# Fitting a helical minibinder to a DUF503 β-sheet

A β-sheet face that mixes hydrophobic and polar side chains poses a double problem: a binder must cover the greasy patches while accommodating polar groups that would otherwise bond to water. Here the sheet belongs to a DUF503 domain-containing protein from Bacillota, and the binder is a 65-residue helical minibinder. All structures and changes in binding described here are predictions, not measurements.

Target sequence: MIVGTLTVKLSLGDLFSLKEKRQIVKSVIDKVKNKFNVSIAEVDQQDVKRWAVIGIACVSNNTQFVDRQLDLILDFLESDGRFTVEEVHKEIL

Starting binder: NPASPAEMKLLYVVADALVSDLKQNGASEEKIESAQKELLAILKKPISAKEAAKQLVEVFRRYMS

Structure prediction before any mutation:
Amino acid sequence: MIVGTLTVKLSLGDLFSLKEKRQIVKSVIDKVKNKFNVSIAEVDQQDVKRWAVIGIACVSNNTQFVDRQLDLILDFLESDGRFTVEEVHKEIL
Amino acid sequence: NPASPAEMKLLYVVADALVSDLKQNGASEEKIESAQKELLAILKKPISAKEAAKQLVEVFRRYMS
């Protein structure tokens, strides 16, 4: 059994209100949950409109599957267009 | 050094993933409730994020055996 985590810091720039940022973050979380079998939440910067820090956890018996899933999720986030992925931390526990 | 607030939120994400895996593998509701209680107890300890993550995984592995 393998547990992997992916932590990403997203930049939304100065284009959005805090309300709009929260709507974008909810949309991202919902999209990731719909496409991938992972747990996901905003883990830092919740009250800051410019930034969002998202934490993701994946559990599997297969290390290669965990590593690949987290890479696919990162690619998915990088393709969104509403934000830039600026910081990435991936770890196998 | 205890886990920071951000580290604690990530640990909750990890704990949620572990519980979801138990559910997906057909664990009984009693087993799920017992696992949840043990994982939450770890998250309340004044320990580092690294030590907490290790303990979460150790508890979970016992429930998978």
């Amino acid at each position: 059994m393998i547990v992997g985590t992916l932590t990403v810091k997203l930049s939304l720039g100065d284009l959005f209100s805090l309300k709009e940022k929260r709507q974008i973050v909810k949309s991202v979380i919902d999209k990731v949950k719909n496409k991938f079998n992972v747990s996901i939440a905003e883990v830092d910067q919740q009250d800051v409109k410019r930034w969002a820090v998202i934490g993701i956890a994946c559990v599997s018996n297969n290390t290669q599957f965990v590593d690949r899933q987290l890479d696919l999720i990162l690619d998915f986030l990088e393709s969104d267009g509403r934000f830039t992925v600026e910081e990435v931390h991936k770890e196998i526990l | 050094n205890p886990a920071s607030p951000a580290e604690m939120k990530l640990l909750y994400v990890v704990a949620d993933a572990l519980v979801s895996d138990l559910k997906q593998n057909g664990a009984s509701e009693e087993k799920i409730e017992s696992a949840q209680k043990e994982l939450l107890a770890i998250l309340k300890k004044p320990i580092s994020a690294k030590e907490a993550a290790k303990q979460l995984v150790e508890v979970f592995r016992r429930y998978m055996s």

At the start, binder helix 1 lies against the target's strands, touching target S39, V43, G55, I56, A57 and V59, among others. Helix 3 reaches target M1, V59 and L93. Each step is compared with the parent sequence, meaning the best design up to that point. Residues belong to the binder unless marked as the target's.

## Step 1: D16N+A17V

The predicted change in binding for D16N+A17V is a large decrease. In the parent sequence, D16 and the backbone of A17, both in helix 1, hydrogen-bond to target S39, and A17 rests against target A57. The variant cannot be placed reliably on the target. A branched valine may crowd this close approach, but the loss of charge at position 16 could also contribute.

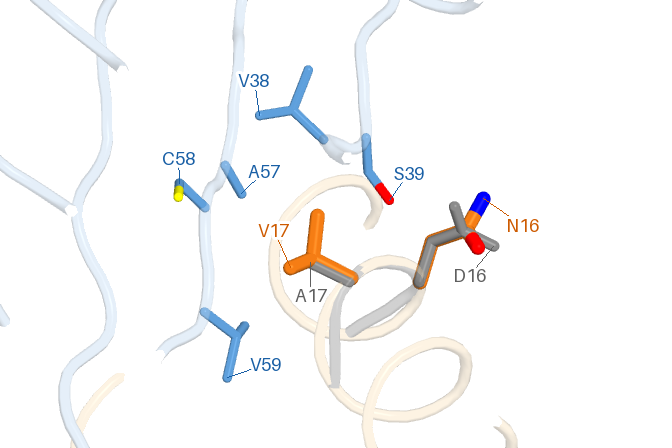
D16N+A17V overlaid on the parent pose near target S39, A57 and V59, with old side chains in gray, new ones in orange and target residues in blue. The close-ups each come from a single predicted structure, whose polar contacts are dashed; only those that persist from model to model count as bonds in the text.

## Step 2: L22M+K31A

L22M+K31A is predicted to make the binder more potent at binding the target. Neither position 22 in helix 1 nor position 31 in helix 2 keeps a steady contact with the target, before or after, so the contacts do not explain the gain. Both substitutions are carried forward.

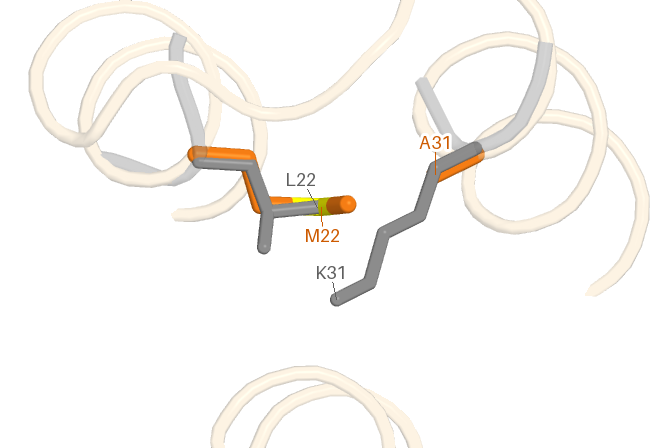
L22M+K31A, with no target residue near enough to be drawn.

## Step 3: D16S+R61K

The D16S+R61K variant is modelled as a far worse binder than the parent sequence. Beforehand, D16 hydrogen-bonds to target S39, and R61 in helix 3 to the backbone of target M1. Afterwards, no dependable binding arrangement emerges. Serine gives up aspartate's charge and reach, and lysine lacks arginine's broad hydrogen-bonding head, so either could be involved.

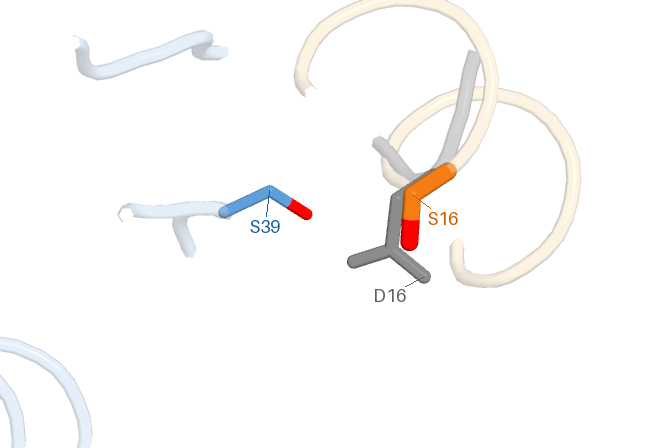
D16S overlaid on the parent pose beside target S39.

## Step 4: L18M+D21S

With L18M+D21S in place, the binder is expected to outbind the parent sequence. In helix 1, position 18 still only grazes target V3 and V59, and S21 lies against target V59 as D21 did. In helix 3, F60 gains contact with target V3, V57 loses it, and R61 gives up its hydrogen bond to target M1.

A small, neutral serine plausibly suits the hydrophobic target V59 better than a carboxylate does, although this step does not separate the two substitutions. Both join the parent sequence.

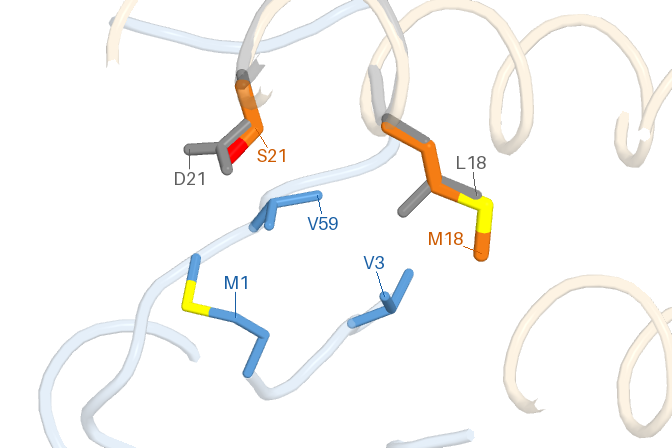
L18M+D21S with target M1, V3 and V59.

## Step 5: K9S+L10D

Much weaker binding is computed for K9S+L10D. In the parent's helix 1, K9 leans on target V43 and L10 covers target G55, whereas the variant has no well-defined placement. Glycine leaves room on the sheet that a leucine can fill. Aspartate would probably bury a charge there, and the shorter serine may also lose the contact with target V43.

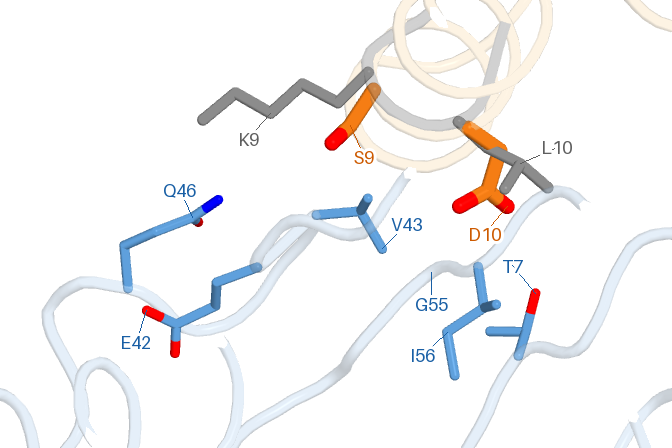
K9S+L10D superimposed on the parent pose near target V43, Q46 and G55.

## Step 6: A6K+A17V

For A6K+A17V, predicted binding drops sharply. A6, early in helix 1, touches target D44, but K6 finds no lasting partner. V17 still meets target A57 and presses on target S39, yet its backbone hydrogen bond is gone. The binder shifts, and S21 loses target V59. This fits the idea that valine is too bulky at position 17, though A6K may share the blame.

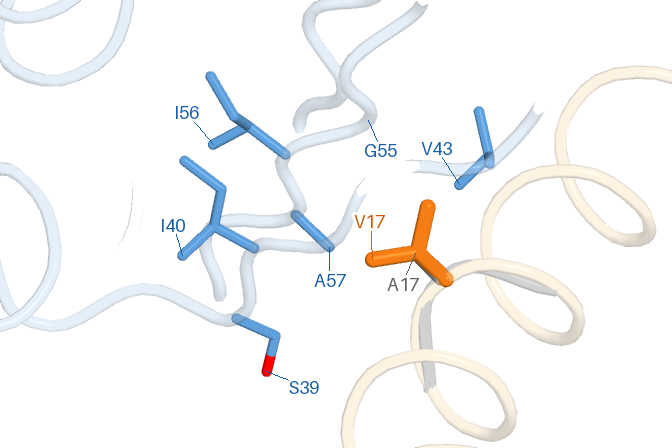
A17V near target S39, I56 and A57, with the parent binder overlaid on the new pose.

## Step 7: V13N+S21Y

V13N+S21Y is expected to leave the binder far less potent at binding than the parent sequence. V13 in helix 1 sits against target S39 and I56, and S21 against target V59. The variant adopts a different pose, in which neither new residue holds a contact. Asparagine may be too polar for the first site, tyrosine too large for the second, or both.

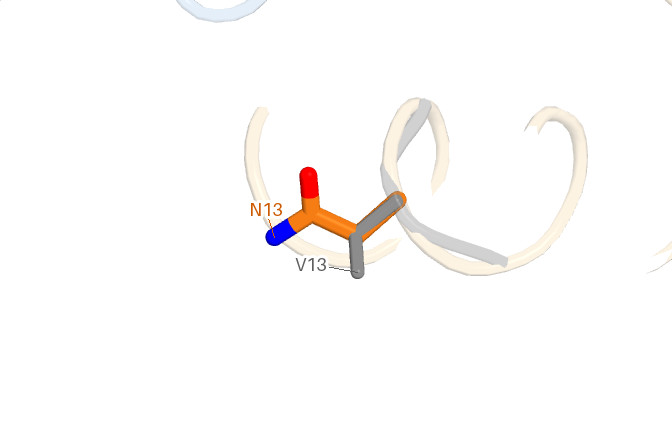
V13N, with the parent binder overlaid on the new pose and no target residue close enough to show.

## Step 8: M22L+R61E

The M22L+R61E variant is predicted to be about as good a binder as the parent sequence, and is not kept. Position 22 stays out of contact. R61 has no steady partner in this parent, and E61 only brushes target M1, which may be why a charge reversal is tolerated. Restoring L22 without evident cost hints that K31A mattered more in step 2, but R61E clouds that comparison.

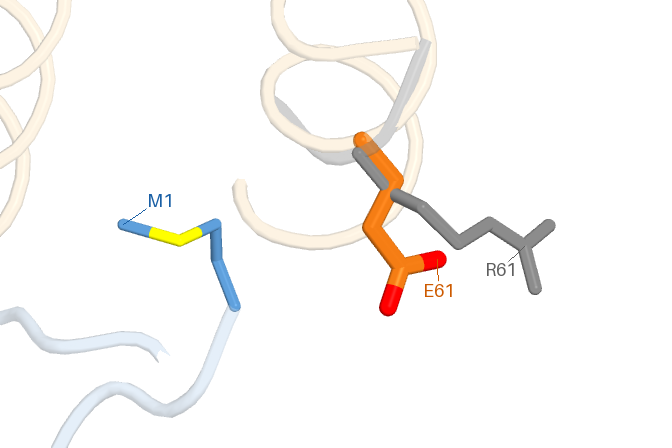
R61E beside target M1.

## Step 9: D16E+A53G

With D16E+A53G in place, the modelled binder roughly matches the parent sequence, which is retained. E16 still rests on target S39 but lacks aspartate's hydrogen bond, and G53 in helix 3 loses alanine's contact with target L93. Neither interaction therefore seems essential. Glutamate does preserve the negative charge, which may count for more than that particular bond.

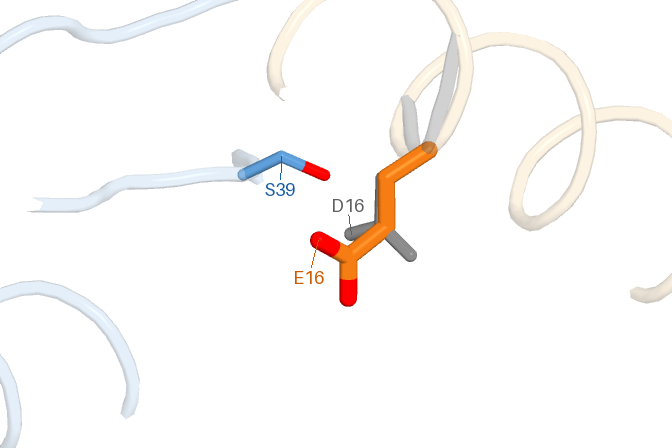
D16E beside target S39.

## Step 10: D16Q+A17V

Computed binding is far weaker for D16Q+A17V. The parent's contacts with target S39 and A57 give way to a complex with no reliable geometry. Glutamine is close in size to the tolerated glutamate, so length at position 16 is an unlikely cause. The missing charge and the extra bulk at position 17 both remain candidates.

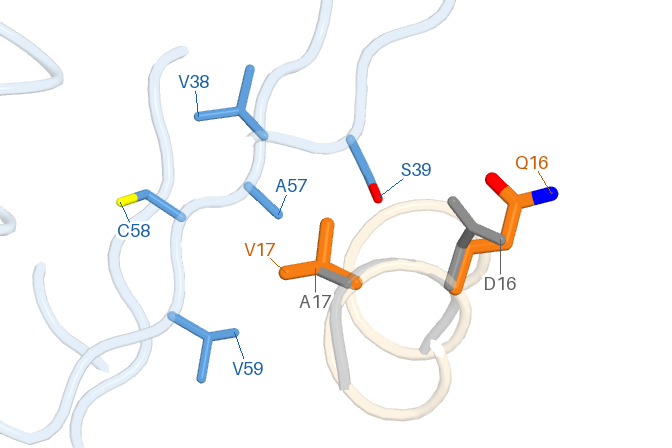
D16Q+A17V overlaid on the parent pose near target S39, A57 and V59.

## Step 11: V13F+M64F

The predicted effect of V13F+M64F is a large loss of binding. V13 fits against target S39 and I56, and M64 in helix 3 against target M1, but the variant settles into no convincing pose. Both positions stay hydrophobic, which points to shape: a rigid ring may not fit between helix and sheet at position 13, or may substitute poorly for the flexible methionine.

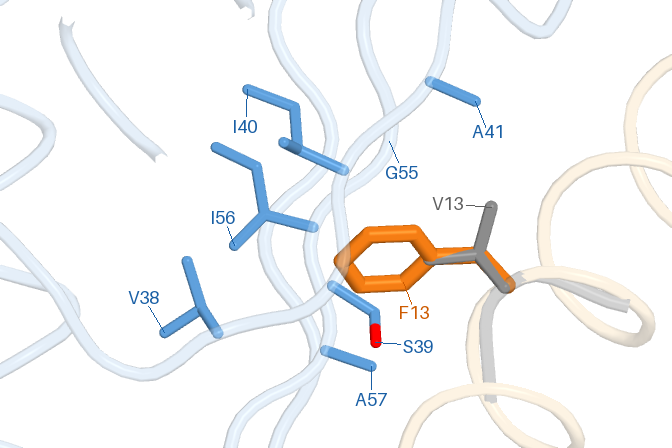
V13F superimposed on the parent pose among target S39, A41, I56 and A57.

## Step 12: D16K+Q55E

D16K+Q55E is predicted to render the binder less potent at binding the target. K16 only skims target S39, without aspartate's hydrogen bond. The binder's backbone hydrogen bond to that serine also moves from A17 to V13, one helical turn away. Position 55 in helix 3 has no steady contact in either form, so the charge reversal at position 16 is the likelier cause, though it is not tested alone.

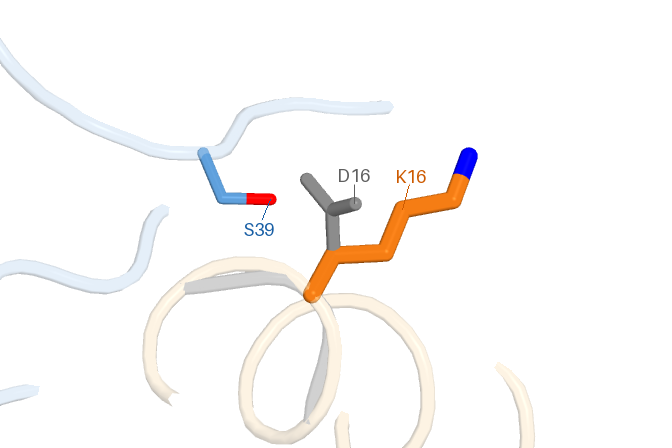
D16K beside target S39.

## Step 13: D16Y+S20A

The D16Y+S20A variant is modelled as a worse binder than the parent sequence. Y16 makes only glancing contact with target S39, and A20 loses the light touch that S20 had on the same residue. Again the side-chain hydrogen bond disappears and the backbone bond passes from A17 to V13. The same rearrangement with two such different replacements suggests that D16 helps set the local geometry.

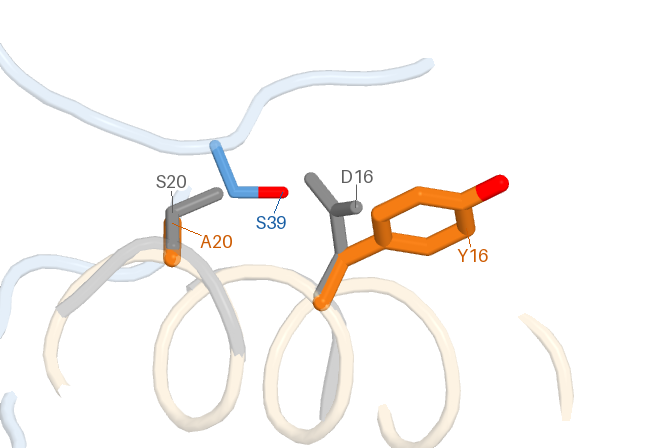
D16Y+S20A around target S39.

## Step 14: A6P+A17Y

With A6P+A17Y in place, the binder is expected to fall far short of the parent sequence. The two alanines contact target D44, S39 and A57 between them, while the variant yields no trustworthy pose. Tyrosine probably cannot fit the space that holds the methyl group of A17. Proline could also disturb helix 1, although it is often tolerated near the start of a helix.

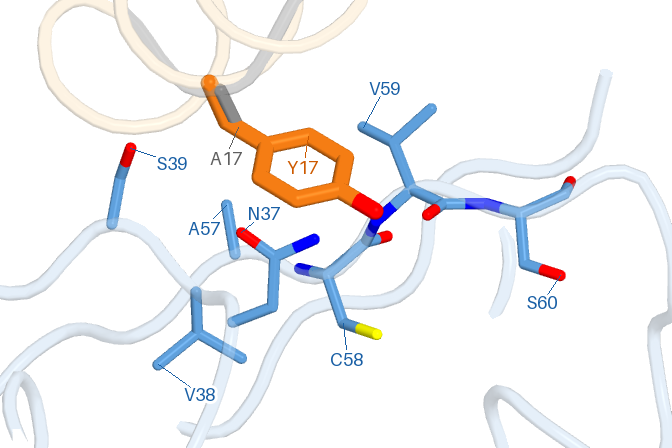
A17Y overlaid on the parent pose near target N37, S39, A57 and V59.

## Step 15: A6M+K9H

Essentially unaltered binding is computed for A6M+K9H, and the parent sequence stands. M6 keeps the contact with target D44 and adds target V43. H9 stays against target V43 and gains a hydrogen bond to the backbone of target E42. The added contacts bring no clear benefit, perhaps because ordering side chains and displacing water offset them.

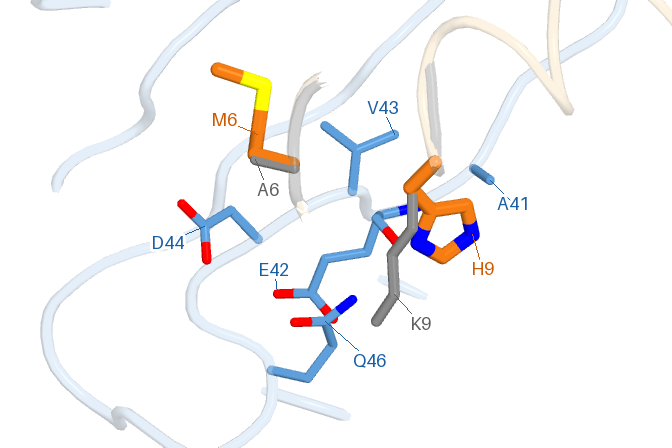
A6M+K9H with target E42, V43 and D44.

## Step 16: M18L+A35L

For M18L+A35L, the predicted change in binding is negligible, and neither substitution is kept. L18 grazes target V3 and V59 as M18 does, and position 35 in helix 2 stays out of contact. The helix 3 changes of step 4 reverse: V57 replaces F60 against target V3, and R61 regains its bond to the backbone of target M1. The two arrangements seem comparable, which points tentatively to D21S as the source of that earlier gain.

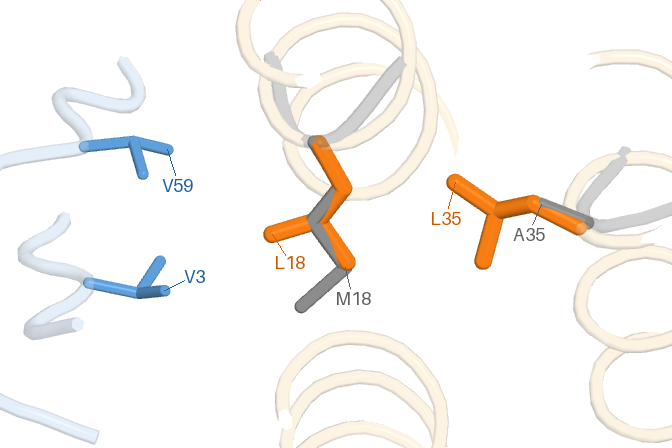
M18L+A35L, shown with target V3 and V59.

## The final design

The best design carries L18M+D21S+L22M+K31A, from steps 2 and 4. It is predicted to bind far better than the starting binder, and its interface is modelled with confidence.

Final binder: NPASPAEMKLLYVVADAMVSSMKQNGASEEAIESAQKELLAILKKPISAKEAAKQLVEVFRRYMS

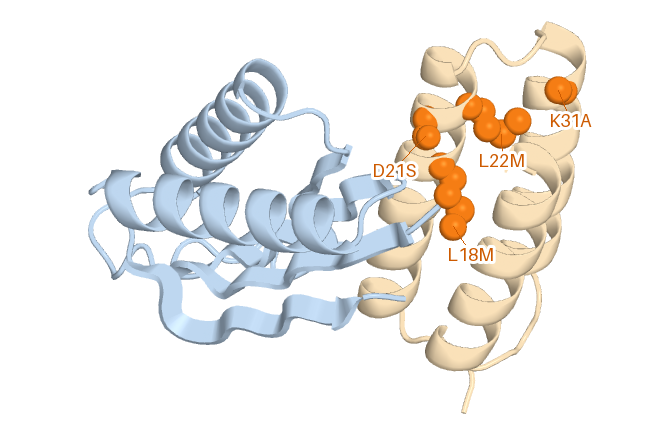
The whole final complex, with the target in pale blue, the binder in pale orange and side chains that differ from the start as orange spheres.

## What this target wants from a binder

The predictions favor a helix lying close to the sheet, with aliphatic side chains of matching size: L10 over target G55, V13 against target S39 and I56, and a small A17 against target A57. Beside target S39 they favor an acidic residue at position 16, either aspartate or glutamate, although the contacts show no charged partner to explain this. A small, neutral residue appears to suit position 21, next to target V59.

Around this core, Q24 hydrogen-bonds to target N37, while hydrophobic V14, V57, F60 and M64 together cover target M1, V3, V59 and L93. Positions 6, 9, 18, 53 and 61 accept at least some variation.

The predictions argue against extra bulk at positions 13, 17 and 21, polar groups at 10 and 13, and loss of the acid at 16. Because every substitution is tested in a pair, these preferences are inferences, best supported at positions 16 and 17, where several variants agree.